# A nanobody against a Planctomycetota tail terminator

A tryptophan sits on a strand of this tail terminator protein from Planctomycetota, the only aromatic residue in the site we will look at. Valines flank it, and several arginines lie nearby.

The target sequence: MSTVIEITDAVVGALNGHAFSQPFTADRCYVPAFDLKDMKDLHVTVVPRGLEMTTASRSLLQDDVQIDVAVQKKLPADASGDKAAIDVLMGLVQEIADFVRATGRFGDMVWVKTENKPIYSPEHLEQLRQFTAVLTLTLRAMR

The starting nanobody (VHH): QVQLQESGGGLVQAGGSLRLSCAASGNSLSDDVMGWYRQAPGKEREFVAAINDGGYTTYADSVKGRFTISRDNAKNTVYLQMNSLKPEDTAVYYCASIQDDYWGQGTQVTVSS

Folding the sequences together gives this model.
């Protein structure tokens, strides 16, 4: 069975091996650290969130791993372009969600679902001039 | 309540082909992540293939290029086409709803050398 770290790194490797509409290098992180001074660059971070181990039917084991993929970028101080900038970043979030679903498996774990709720953080947008969206992946192994 | 029934197993010589079917009754499978697993005697159950709600497929490395999973939503059925079979493919094959934890009873596949 792959460890949570190995699965997280498999997600990082898959993202970095694919060409998206905007360039980025995804990185594994344990605690999202936001350096407000490093605000202009697109950041994509992959965070291990959880492991659930349960007994499935016929005494089989089910392991769920939850992984967050966070997409973050500061917006310019001039808000006149915000709608267009947010639309572009929302498009990238959708590209990542689509790519993860199409990949279908990371290590020995099968993709089950992706959740994106809330779609972005209104709080970060209003208080920090920052787009923040989080995709939560549920990956499953049955053995 | 969903019931899964596998069929199509049997004895085949190495290099041969079989097609397994998994028919569901009760609920539609169209929105489910469905898969095939196998278990040889004395070994742990292992992943073979899965197909998700968007039709994307994934395979274990040991079967990639030889096996094809597919789904016919009108018949509420999932298939596993197995080509170029090897003796190491000998196992009981189980159909599963990965999301909802439903399993079939299994069908035996035996590949003779």

In each round, a script changed the best design so far. All structures and outcomes here were computed from models of the interface, not measured. Numbering runs sequentially along each chain, without an antibody scheme.

## CDR2 and the target's helix

We begin with T58D. The binder's Thr58 lay against the target's Gly104 and Arg105 and hydrogen-bonded to that arginine. The variant ranked far worse, and no reliable pose emerged. An acid beside an arginine looks attractive, but aspartate lacks threonine's methyl and hydroxyl groups, which may have mattered more than charge.

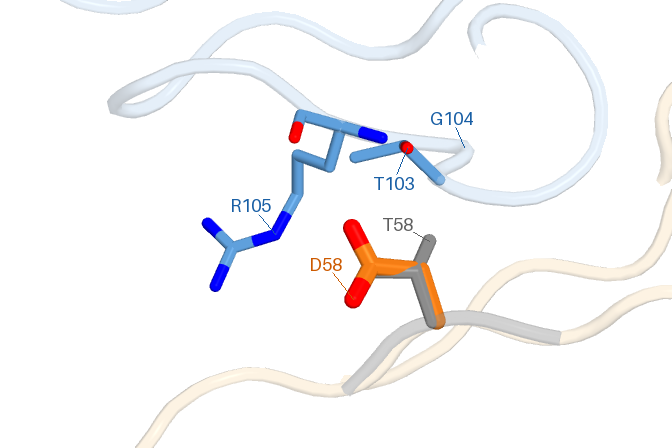
T58D laid onto the earlier pose, with the old side chain gray, the new one orange, and target Gly104 and Arg105 blue. In every panel, a dashed line is a polar contact in that particular model; the text follows the consensus of the predictions, so the two can differ.

Next came N52G+Y56W. The binder's Asn52 hydrogen-bonded to the backbone of target Arg101 and touched Trp111, while its Tyr56 rested on target Arg101 and Ala102. This pair ranked far worse, with no dependable placement. Glycine cannot supply a side-chain hydrogen bond, and tryptophan may have crowded the helix; either could have been responsible.

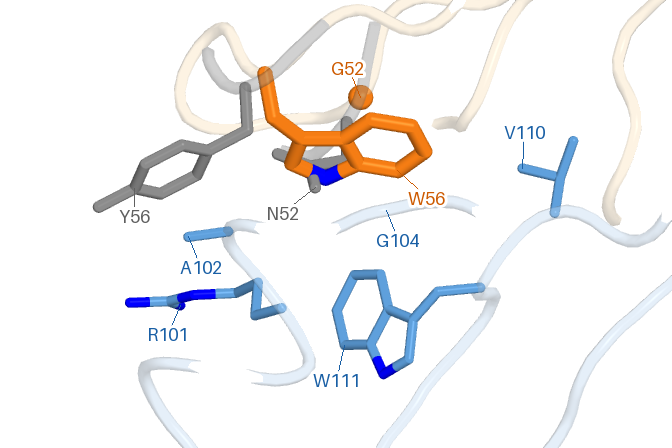
N52G+Y56W near target Arg101, Ala102 and Trp111.

Round three changed that same asparagine alone, with N52D. The design ranked far worse and could not be placed with confidence. Aspartate has nearly the same shape but cannot donate a hydrogen bond to a backbone carbonyl, so the amide was probably important.

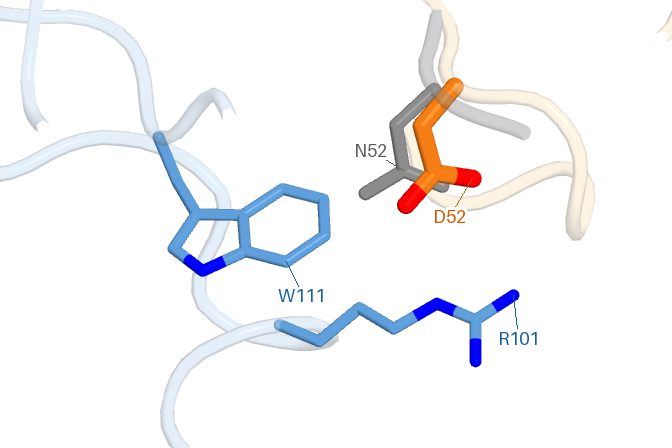
N52D laid onto the earlier pose, beside target Arg101 and Trp111.

In D53K+Y59V, the binder's old Asp53 had formed a salt bridge with target Arg101, and its Tyr59 had bonded through the backbone to target Arg105. The result ranked far worse, its pose uncertain. Lysine facing arginine suggests repulsion, though the valine's effect was not separated.

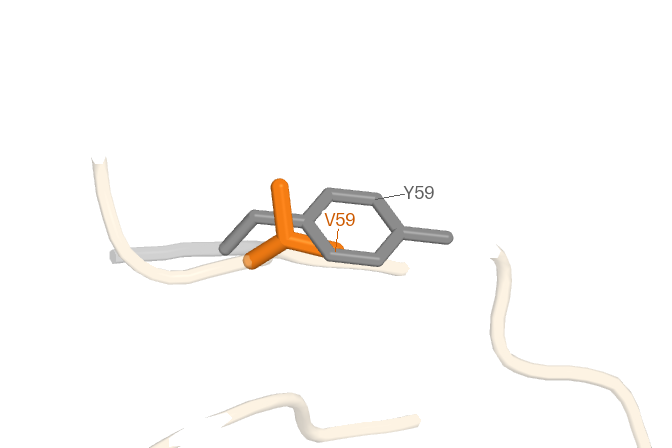
Y59V, with no target residue close enough to be drawn.

## CDR3 and the target's strands

Round five brought I98M+D101R. The binder's Ile98 nestled against target Val110, Arg140 and Met142, with a backbone hydrogen bond to Arg140. Its Asp101 touched target Ala56 and hydrogen-bonded to Ser57. The pair ranked better and became the best design so far.

Met98 kept isoleucine's contacts. The binder's new Arg101, distinct from the target's Arg101, lay against target Ala56 and Gln62 and shared a backbone hydrogen bond with Ser57. Nearby, binder Gln99 traded its bond to target Arg140 for one to the backbone of Val112. The loop may have settled more comfortably, but neither change could be credited alone.

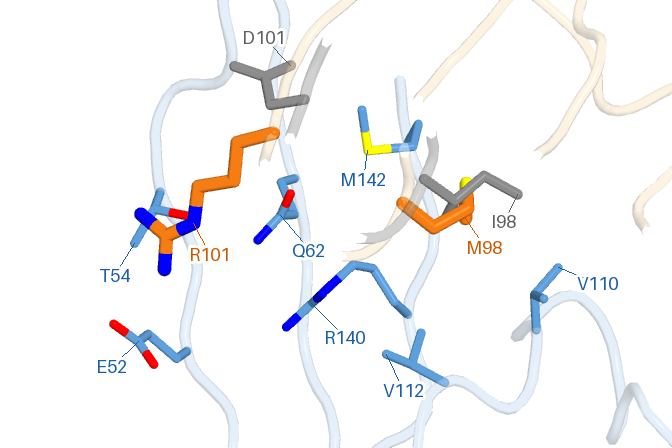
I98M+D101R among target Gln62, Val110, Arg140 and Met142.

M98A+R101Y then replaced both new residues, the methionine on the target's Val110 and Met142 patch and the arginine by Ala56 and Gln62. It ranked far worse and gave no trustworthy pose. Alanine may have left the patch uncovered, or the rigid tyrosine may have fitted poorly.

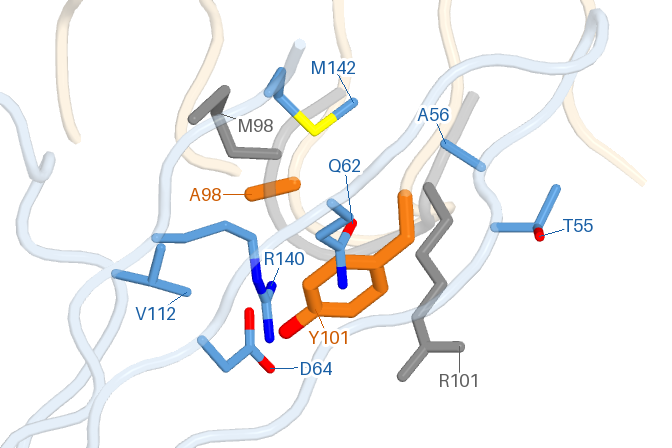
M98A+R101Y laid onto the earlier pose, near target Ala56, Gln62, Arg140 and Met142.

Round seven tried Q99R, where the binder's glutamine touched target Val112 and hydrogen-bonded to its backbone. Arginine ranked better and was carried forward. It made the same contacts, so these did not explain the gain. In this design, however, binder Arg101 formed salt bridges with target Glu52 and Asp64, so an indirect effect on the loop was possible.

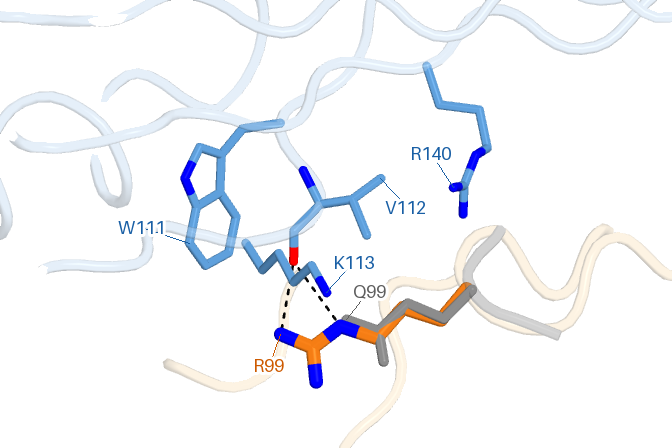
Q99R beside target Trp111, Val112, Lys113 and Arg140.

T58D+R99W altered the binder's threonine on target Arg105 and its arginine on target Val112. The combination ranked far worse, leaving no credible pose. Because T58D had already done harm alone, this said little about tryptophan.

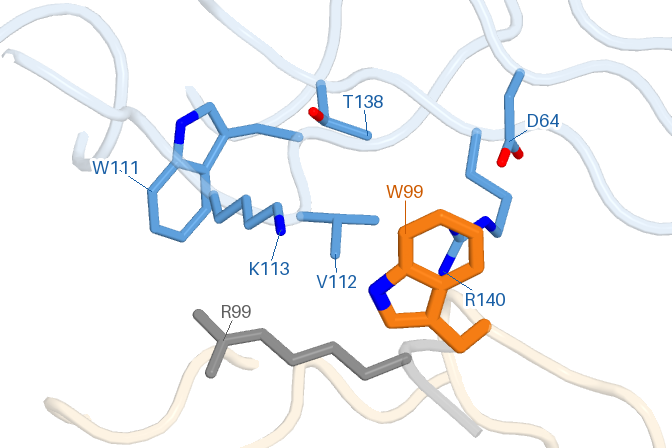
R99W laid onto the earlier pose, near target Val112, Lys113 and Arg140.

With M98Q, we return to the binder's methionine against target Val110, Arg140 and Met142. Glutamine ranked far worse, and the complex could not be modelled reliably. The two side chains are similar in length, so the likely cost was putting a polar amide on a greasy patch.

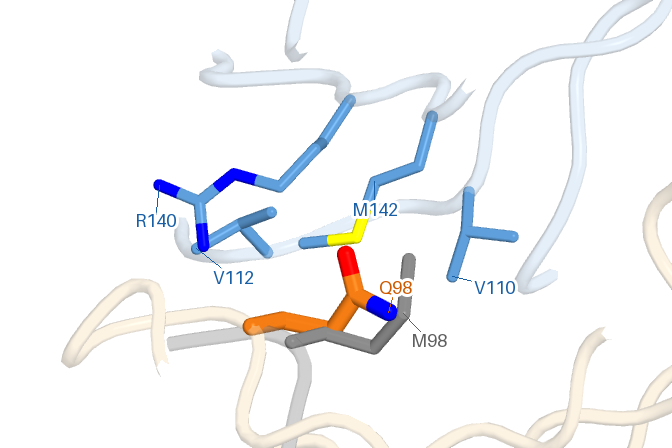
M98Q beside target Val110, Arg140 and Met142.

Round ten was T58D+R101Y. Binder Thr58 still bonded to target Arg105, while binder Arg101 paired with target Glu52 and Asp64 and leaned on the like-charged Arg140. This design ranked far worse, with no firm placement. Tyrosine cannot form those salt bridges, but T58D alone could have accounted for the drop.

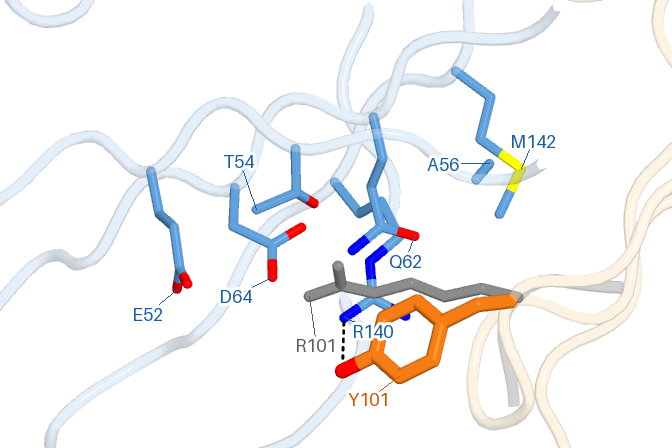
R101Y near target Glu52, Asp64 and Arg140.

## The loops around target Val110 and Trp111

N52Q+Y56M changed the binder's asparagine at target Arg101 and Trp111, and its tyrosine on target Arg101 and Ala102. It ranked far worse. Gln52 kept the hydrogen bond, but Met56 touched only Ala102, and binder Val33 lost contact with target Trp111 and Val112. The longer amide may have pushed the surfaces apart, or the missing ring may have mattered.

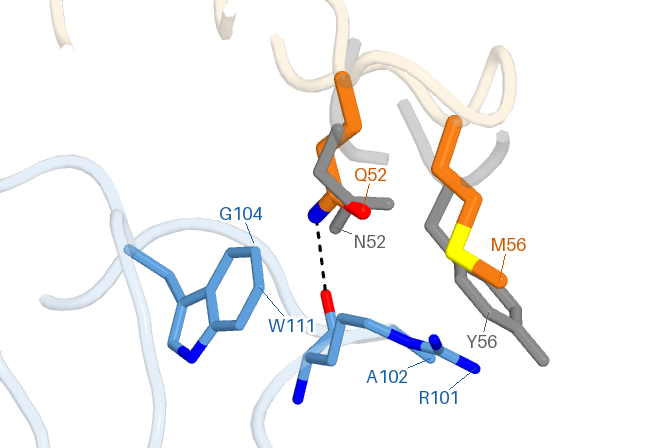
N52Q+Y56M beside target Arg101, Ala102 and Trp111.

Then came S28D+M98I. The binder's Ser28, in CDR1, had no lasting contact with the target, and its Met98 covered target Val110, Arg140 and Met142. This pair ranked better, and both changes were kept. The restored isoleucine made the same contacts and Asp28 found no steady partner, leaving the gain unexplained and the credit unassigned.

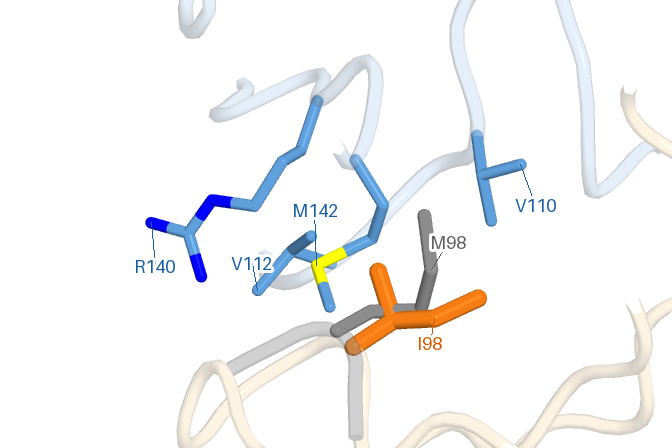
M98I beside target Val110, Arg140 and Met142.

V33W+R99Y replaced the binder's valine on target Trp111 and Val112, along with its arginine bonded to target Val112 and Arg140. The variant ranked far worse, and its position was uncertain. One or both rings were perhaps too bulky for surfaces already in contact.

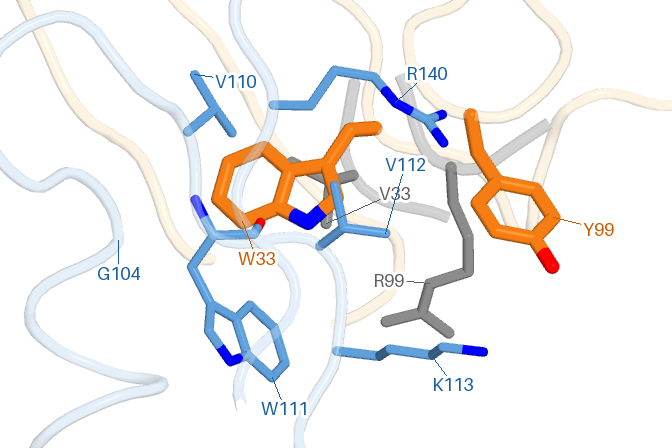
V33W+R99Y near target Trp111, Val112 and Arg140.

In N52Q+R101P, the binder's asparagine at target Arg101 and Trp111 changed together with its arginine bridging target Glu52 and Asp64. The pair ranked far worse. Pro101 touched only target Gln62. Gln52 again kept its hydrogen bond, but binder Val33 slipped off Trp111 and binder Asp53 lost its salt bridge. Lost charge pairs probably hurt, and the recurring loss at Val33 suggested that glutamine was too long.

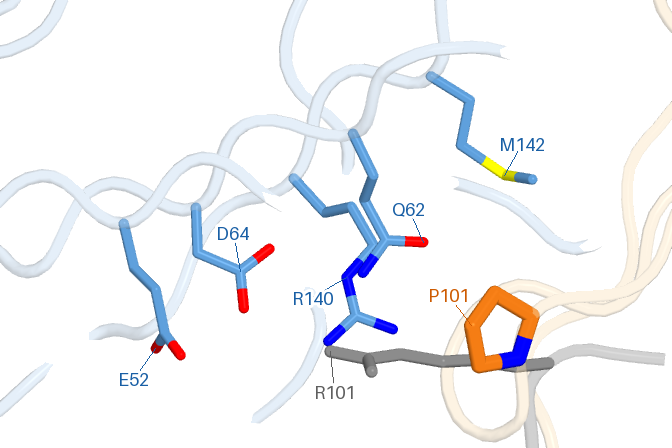
R101P near target Glu52, Gln62 and Asp64.

A50F+Y56M followed. Binder Ala50 only grazed target Val110, and binder Tyr56 rested on target Ala102. It ranked far worse, without a convincing pose. There may have been no room for phenylalanine, although Y56M had also appeared in an earlier drop.

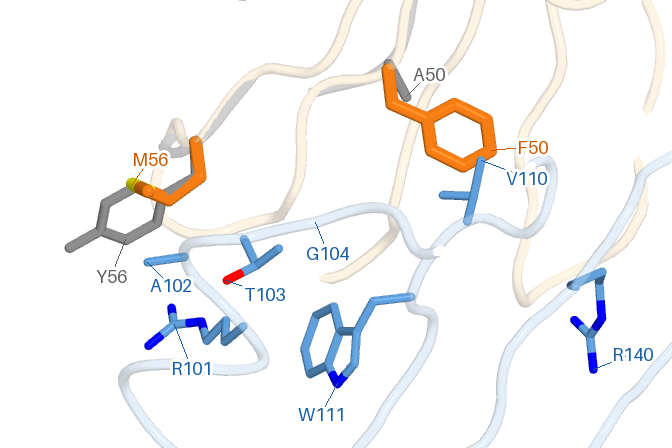
A50F+Y56M laid onto the earlier pose, near target Ala102, Val110 and Trp111.

S97V changed a serine in the binder's CDR3 that just brushed target Met142. Valine ranked far worse. Its contact was equally faint, so the interface offered no explanation; a branched side chain might have disturbed the loop's shape.

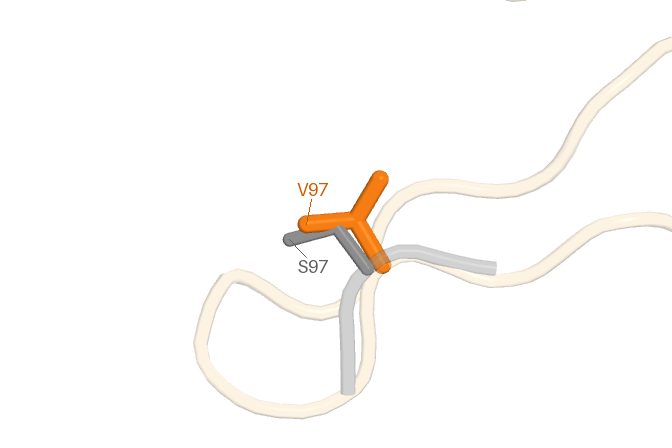
S97V, with no target residue close enough to be drawn.

## The whole interface

The best design overall came from round twelve and carried S28D+Q99R+D101R relative to the start. It ranked far better than the starting nanobody, and its interface was predicted with confidence.

Its sequence: QVQLQESGGGLVQAGGSLRLSCAASGNDLSDDVMGWYRQAPGKEREFVAAINDGGYTTYADSVKGRFTISRDNAKNTVYLQMNSLKPEDTAVYYCASIRDRYWGQGTQVTVSS

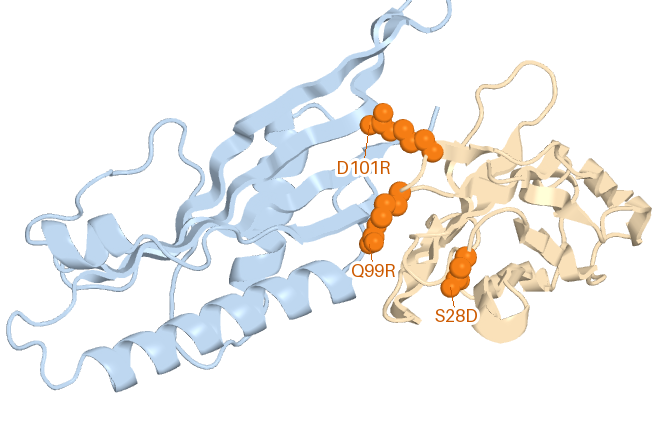
The final complex, with the target pale blue, the binder pale orange and the side chains that differ from the start as orange spheres.

So what does this target want? In CDR3, the predictions favored a sizeable hydrophobic residue at 98, isoleucine or methionine, over target Val110 and Met142. They also favored arginine at 99, bonded to the backbone of target Val112, and arginine at 101, reaching target Glu52 and Asp64. The binder's framework aromatics Tyr37, Phe47 and Trp103 helped cover the hydrophobic patch.

In CDR2, the predictions favored the original residues: a short hydrogen-bond donor at 52 and an acid at 53 for target Arg101, tyrosine at 56 on Ala102, and threonine at 58 against Arg105. They disfavored aspartate at 52 or 58, glutamine at 98 and valine at 97. Large rings at 33, 50 or 99 and glutamine at 52 also looked risky, though those were tried only alongside other changes.